Interviewer: An arginine near the target's C-terminus meets both helices of the binder. The target is a bacterial Rho termination factor N-terminal domain-containing protein.

Target: MSEEVKEISFDELGLTKPLEKMTAKELRALCMDKLPMISGASGKEKEVLVQEIKEVFGIVEEEQISPYKKQIHEIKRQIRALREKKSATEDRTQRDRIRRQITKLKKRTRRLARAV

Starting binder: SKEILRLYEEEKAFFRQRIRLRRRAVRSHARLIKRYRQGAKESDGRLRAQFQIALRRAQRNYAKALRKLRQLQRDYREAKRDQREFQAEEAAS

The two are predicted to dock like this:
């Protein structure tokens, strides 16, 4: 009670470089000093330590952002094309059909954004 | 059109990847919860307090990862349904 243990965030570790740039010796020292819940750190390889430290803080790797950006760009291009088609279309049934397609494409951009 | 259908296939593939990654995260946090419970049981003093803090964080992260997984699964099902509706409309025209 007199010396209270508190939760620290990843940023509060005070790292001067990314975990991937740290040596195994540095990572082991970090674990022994600030992350004692990682048992056996002295016997673990660098890549294992980096992974386990990320797991403590719930850090999820997000390595496929470029396909998301490409898809958004393509969807926006299709929306523009459909708007131009709608402006040139007089038939009410076809205009409603184009409107529904635009609505679904916009819904799709929101859905993709939620997935990132 | 064929471009819109291709975009649906790309979206579904993206969701399958995101679901796979999130399932992995859920399993990882479940393992950490089990490990930290045992660590707390086997320790005392400051070390036990550290395990208890880690346990609470892992529980929050597990719940967060599970909520995200369920959201991805719902959105994936919605994307599949939207594609089928698009294809049905194209076949009817």
């Amino acid at each position: 009670m007199s010396e209270e243990v508190k939760e620290i965030s990843f940023d509060e570790l005070g790292l001067t470089k990314p975990l991937e740039k740290m040596t195994a010796k540095e990572l082991r020292a970090l674990c022994m000093d600030k992350l004692p819940m990682i048992s056996g750190a002295s016997g673990k390889e660098k890549e294992v330590l980096v992974q386990e430290i990320k797991e403590v803080f719930g850090i999820v790797e997000e390595e496929q952002i470029s396909p998301y950006k490409k898809q958004i760009h393509e969807i926006k291009r299709q929306i523009r094309a459909l708007r131009e088609k709608k402006s040139a279309t007089e038939d009410r049934t076809q205009r409603d059909r184009i409107r529904r397609q635009i609505t679904k494409l916009k819904k799709r951009t929101r859905r993709l954004a939620r997935a990132v | 059109s064929k471009e819109i259908l291709r975009l649906y296939e790309e979206e579904k593939a993206f969701f399958r990847q995101r679901i796979r990654l999130r399932r992995r995260a859920v399993r990882s946090h479940a393992r950490l919860i089990k490990r930290y419970r045992q660590g707390a049981k086997e320790s005392d003093g400051r070390l036990r307090a550290q395990f208890q803090i880690a346990l609470r964080r892992a529980q929050r992260n597990y719940a967060k990862a599970l909520r995200k997984l369920r959201q991805l699964q719902r959105d994936y099902r919605e994307a599949k349904r939207d594609q089928r509706e698009f294809q049905a409309e194209e076949a009817a025209s």

What are we looking at?

Designer: That is target Arg111. Structures and outcomes here are all computed, with nothing measured. Substitutions belong to the binder, and the partners they touch to the target. Each trial is compared with the template, the best design so far.

Interviewer: Take Leu7Met + Glu11Lys + Gln17Glu + Phe51Ile. Leu7 touches target Glu74 and Ile75, Glu11 pairs with Arg108 and Arg111, Gln17 is free, and Phe51 meets Met37.

Designer: The calculation strongly disfavors it, and yields no reliable pose. Lysine facing two arginines plausibly causes repulsion, though any of the four substitutions could contribute.

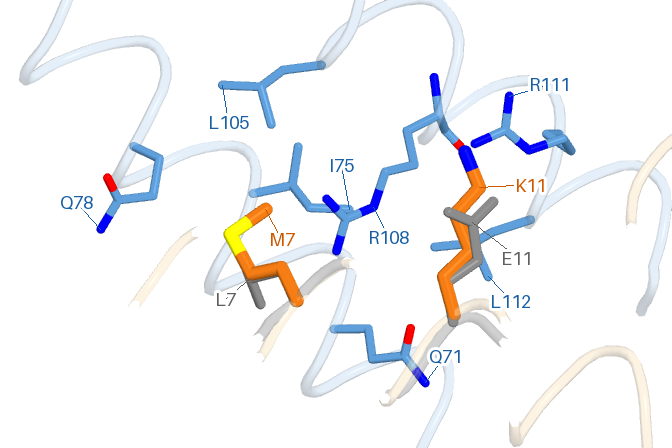
Glu11Lys and Leu7Met on the earlier pose near target Arg108 and Arg111, with old side chains gray, new ones orange and target residues blue. Here and below, any dashes link polar atoms that lie close in one sampled model; the description keeps to bonds found in a majority of the models.

Interviewer: And Glu11Arg + Gln17Leu + Ala49Trp + Lys68Phe? Ala49 touches target Val5, and Lys68 hydrogen-bonds to Arg114's backbone.

Designer: A much poorer predicted binder. Arg11 puts positive charge beside Arg108, Trp49 still meets Val5, and Phe68 loses contact. Charge reversal is again a suspect.

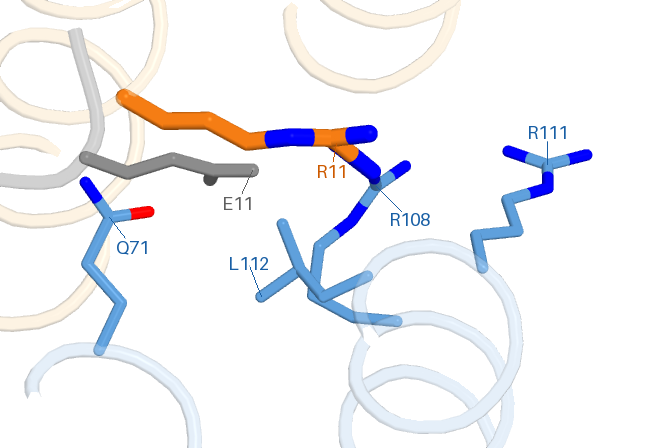
Glu11Arg near target Arg108, Arg111 and Leu112.

Interviewer: What about Leu47Phe + Gln50Ile + Asp75Gln + Ser93Asp? Leu47 and Gln50 touch target Pro36, Asp75 pairs with Arg114, and Ser93 grazes Arg97.

Designer: It is predicted to be harmless. Ile50 adds Met37 while Phe47 only skims Pro36; Asp93 gains a salt bridge while Gln75 loses one. These may cancel.

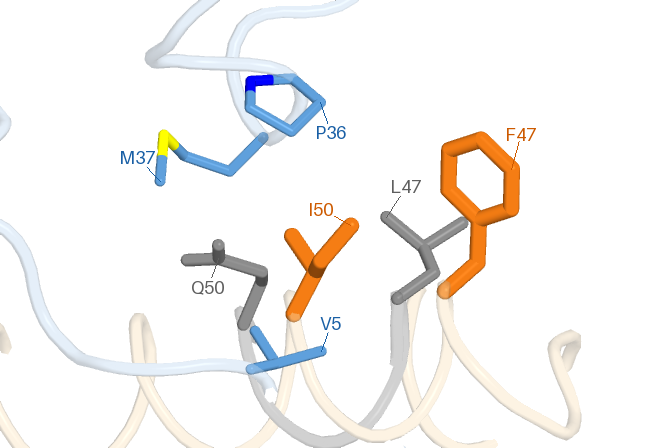
Gln50Ile and Leu47Phe near target Val5, Pro36 and Met37.

Interviewer: Next, Arg18Leu + Arg22Trp. Arg18 bonds to target Glu62 and Ala115's backbone, while Arg22 brushes Val60 and Glu62.

Designer: This is predicted to strengthen binding and becomes the template. Leu18 rests against Ile65 and Ala115, Trp22 covers Val60, and binder Phe14 now reaches Ile65. Burying these nonpolar groups apparently outweighs the lost salt bridge.

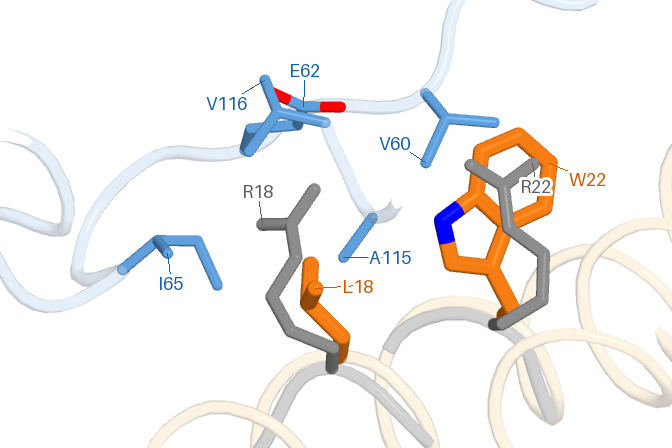
Arg18Leu and Arg22Trp near target Val60, Ile65 and Ala115.

Interviewer: Lys64Arg + Asp75Phe? Lys64 has no stable partner; Asp75 lies against target Arg111 and pairs with Arg114.

Designer: The calculation is indifferent. Arg64 bonds to Gly58's backbone, and Phe75 lies across Arg111, Arg114 and Ala115. Ring packing may compensate for the missing charge.

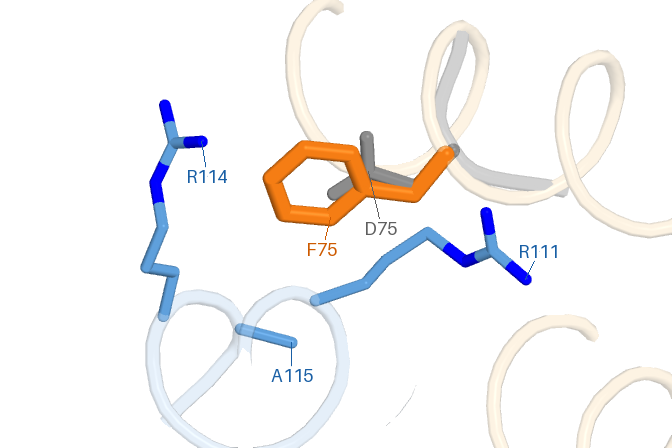
Asp75Phe near target Arg111, Arg114 and Ala115.

Interviewer: Consider Glu11Gln + Gln17Ala + Leu18Pro + Gln50Asp. Glu11 holds its arginines, Gln17 now bonds to target backbone at Gln64 and Ser66, Leu18 covers Ile65, and Gln50 meets Val5 and Pro36.

Designer: It is predicted to be very harmful, and the pose moves. Gln11 hydrogen-bonds to Gln78 and Arg108 but forms no salt bridges. Proline probably also distorts the binder's first helix.

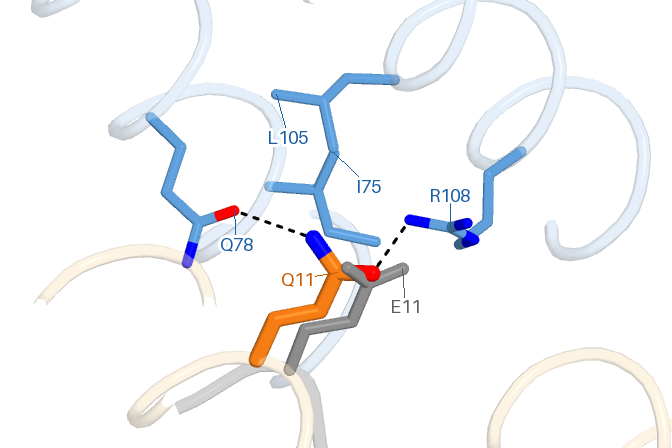
Glu11Gln near target Gln78 and Arg108, with the old binder laid onto the new pose.

Interviewer: How about Arg6His + Asp75Trp, replacing salt bridges to target Glu74 and Arg114?

Designer: Predicted binding is essentially unchanged. His6 loses contact, and Trp75 covers the same residues as phenylalanine. Neither bridge seems essential.

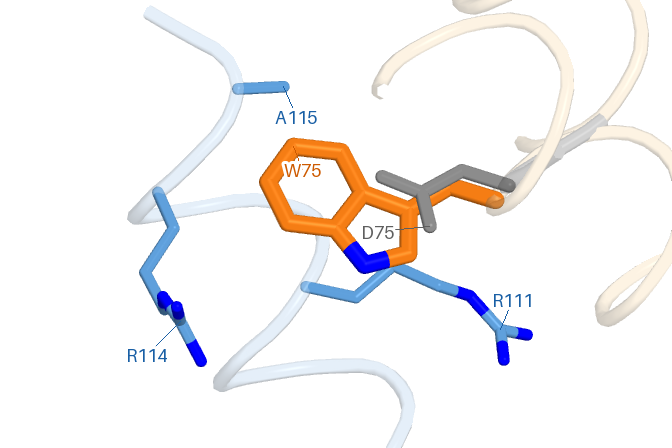
Asp75Trp near target Arg111, Arg114 and Ala115.

Interviewer: Then Gln17Asn + Asn61Asp + Lys68Arg + Glu78Asp. Gln17 and Lys68 bond to target backbone, Asn61 grazes Phe57, and Glu78 pairs with Lys107, Arg111 and Arg114.

Designer: The calculation disfavors it. Asn17 loses its bonds, Asp78 drops Arg114, and Arg68 keeps only Ala115. The shortened side chains may lack reach.

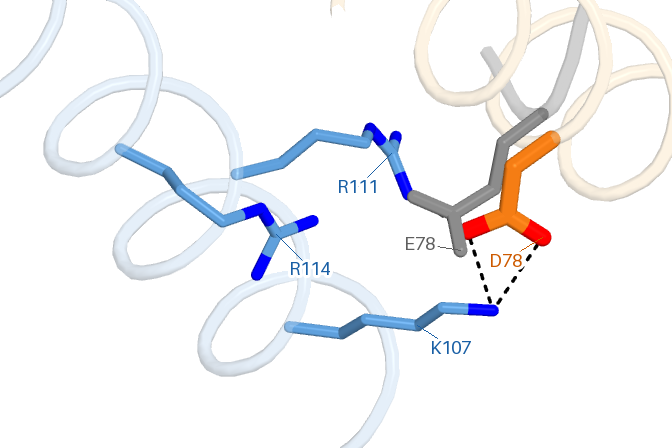
Glu78Asp near target Lys107, Arg111 and Arg114.

Interviewer: Arg6Glu + Glu10Phe? Both old residues face target Glu74, one attracted and one repelled.

Designer: The pair is predicted to be harmless. Glu6 loses contact, while Phe10 settles against Ser66, Tyr68 and Gln71, perhaps offsetting that loss.

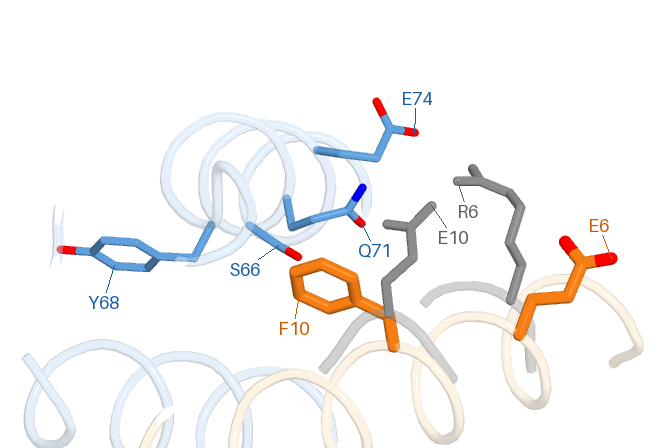
Glu10Phe and Arg6Glu near target Tyr68, Gln71 and Glu74.

Interviewer: And Arg57Met + Ala79Lys? Arg57 bonds to target Glu7 and Ile8's backbone; Ala79 just reaches Arg111.

Designer: It is predicted to weaken binding. Met57 touches Val56 and Phe57 but cannot keep those polar bonds, and Lys79 brings positive charge near Arg108 and Arg111. Either could be responsible.

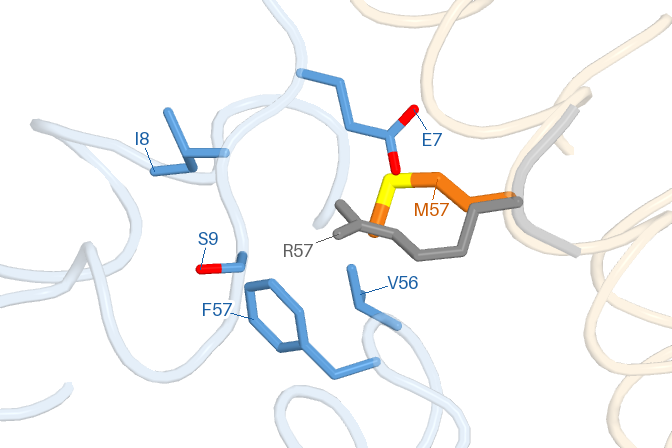
Arg57Met near target Glu7, Ile8 and Phe57.

Interviewer: Take Arg31Leu + Leu32Ile + Asp75Asn + Glu78Lys. Arg31 and Leu32 border target Glu55, and both acids pair with its basic helix.

Designer: A poorer predicted binder. Asn75 and Lys78 still touch Arg111, but their salt bridges vanish. Since uncharged residues at 75 are tolerated elsewhere, the reversal at 78 is the likelier cause.

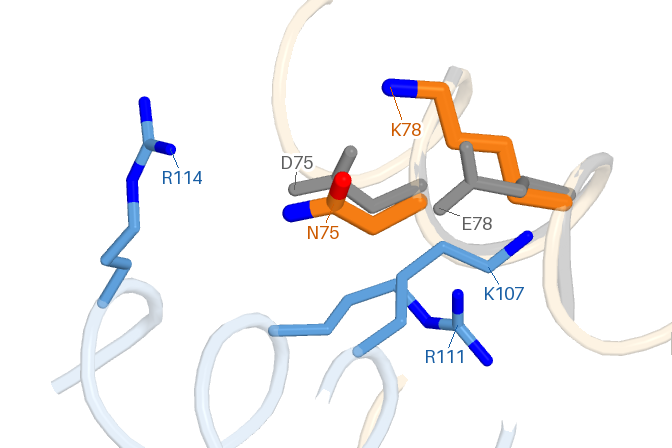
Glu78Lys and Asp75Asn near target Lys107, Arg111 and Arg114.

Interviewer: What of Trp22Leu + Gln50Val? Trp22 covers target Val60; Gln50 meets Val5 and Pro36.

Designer: It is predicted to be harmful. Leu22 has no lasting contact, while Val50 adds Met37 just as the tolerated isoleucine does. That points toward the missing tryptophan.

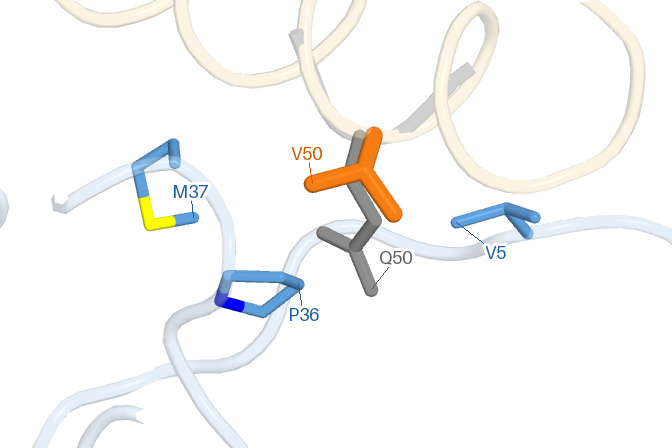
Gln50Val near target Val5, Pro36 and Met37.

Interviewer: Leu18Gln + Ser28Lys? Leu18 touches target Ile65 and Ala115, and Ser28 hydrogen-bonds to Glu55.

Designer: This is disfavored by the calculation. Lys28 pairs with Glu55 and Gln18 bonds to Ala115's backbone, but binder positions 14 and 18 both release Ile65. Polar bonds seem a poor exchange for that packing.

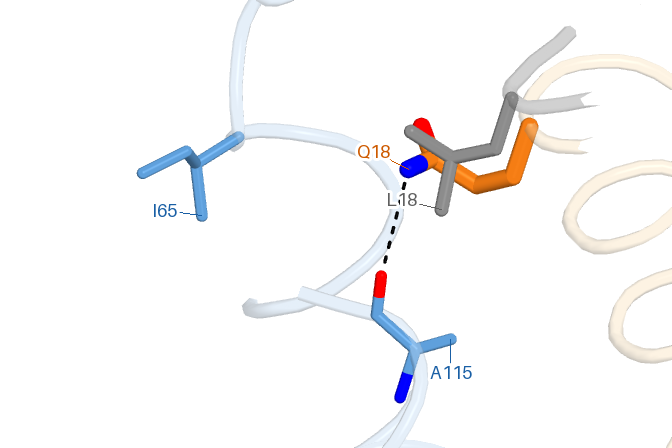
Leu18Gln near target Ile65 and Ala115.

Interviewer: Now Glu3Trp + Glu11Lys + Leu18Gln + Asp82Leu. Glu3 bonds to target Arg77 and Gln78, Glu11 and Asp82 pair with Arg111, and Leu18 covers Ile65.

Designer: Predicted binding weakens, and the binder shifts. Lys11 ends up against Tyr68 and Ala115, and Leu82 touches Arg111 without pairing. Losing acids at the basic helix probably contributes.

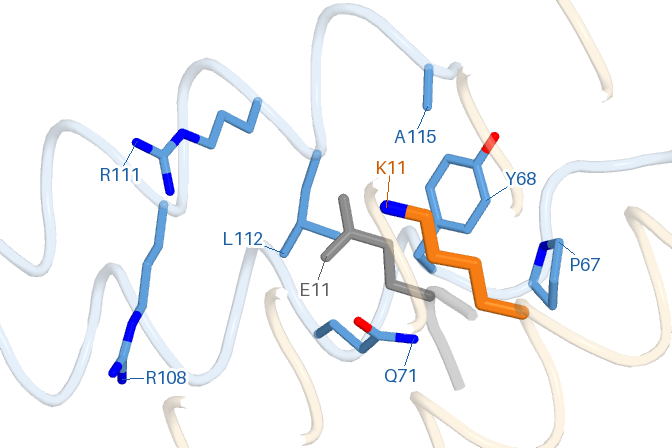
Glu11Lys near target Tyr68, Arg111 and Ala115.

Interviewer: Glu10Phe + Gln71Met? Glu10 sits near target Glu74, and binder Gln71 bonds to Arg114's backbone.

Designer: The calculation shows no real preference. Phe10 again meets Ser66, Tyr68 and Gln71, while Met71 only brushes Arg114 and Ala115. That backbone bond looks dispensable.

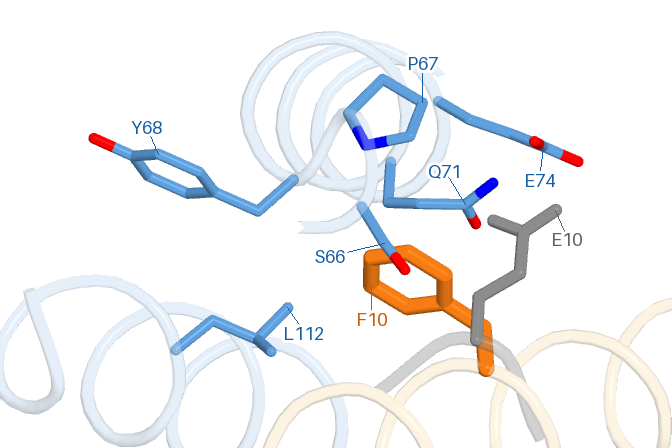
Glu10Phe near target Ser66, Tyr68 and Gln71.

Interviewer: And Leu7Ser + Leu21Val + Ala79Val + Asp82Glu? Leu7 touches target Glu74 and Ile75, Leu21 lies along Val60 to Glu62, Ala79 grazes Arg111, and Asp82 pairs with Lys107 and Arg111.

Designer: It is a better predicted binder and becomes the template. Ser7 hydrogen-bonds to Arg108, Val79 presses against Arg111, Glu82 keeps both bridges, and Val21 recedes. A closer fit around the arginines may explain it, though no substitution is isolated.

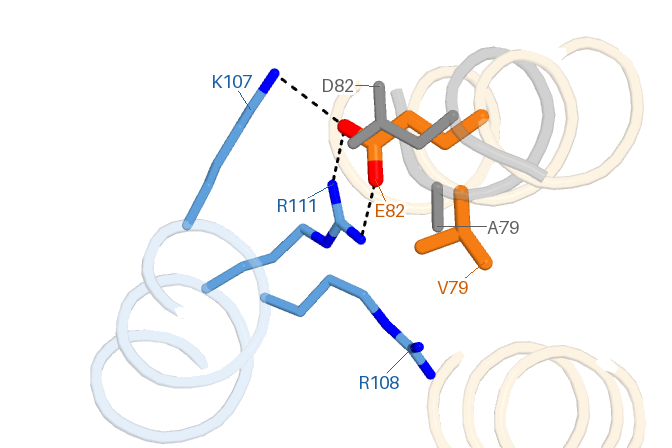
Asp82Glu and Ala79Val near target Lys107, Arg108 and Arg111.

Interviewer: What about Glu10Lys + His29Phe? Glu10 touches target Gln71 near Glu74, and His29 skims Glu55 and Gly58.

Designer: It is predicted to be neutral. Lys10 pairs with Glu74, and Phe29 meets Gly58 and Val60. The contacts don't explain why this brings no gain.

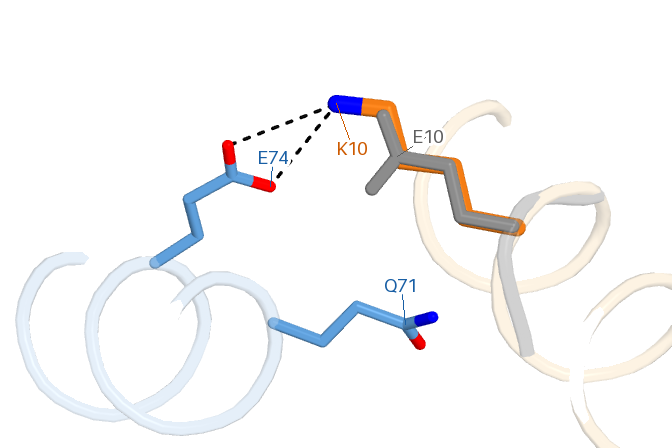
Glu10Lys near target Gln71 and Glu74.

Interviewer: Which design comes out best?

Designer: The one carrying Leu7Ser + Arg18Leu + Leu21Val + Arg22Trp + Ala79Val + Asp82Glu, a far better predicted binder than the start, with a confidently modelled interface.

Final binder: SKEILRSYEEEKAFFRQLIRVWRRAVRSHARLIKRYRQGAKESDGRLRAQFQIALRRAQRNYAKALRKLRQLQRDYREVKREQREFQAEEAAS

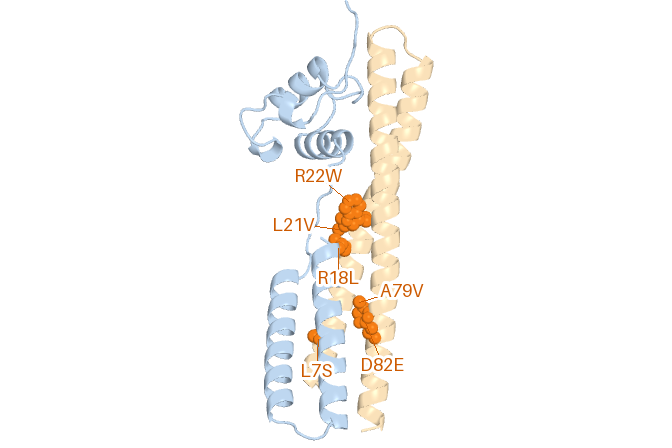
The final complex, target pale blue and binder pale orange, with side chains differing from the start as orange spheres.

Interviewer: So what does this target want?

Designer: The predictions favor acids at binder positions 11, 78 and 82, facing target Lys107, Arg108 and Arg111, with Ser7 and Val79 alongside. They favor nonpolar cover for target Val60, Ile65 and Ala115, supplied by binder Phe14, Leu18 and Trp22. Long polar side chains seem to suit binder positions 17 and 57, where glutamine reaches target backbone and arginine pairs with Glu7. Binder positions 6, 10 and 75 tolerate variety.

These are inferences from combined substitutions, but the predictions argue against positive charge at binder positions 11, 78 or 79, glutamine or proline at 18, and shrinking Trp22.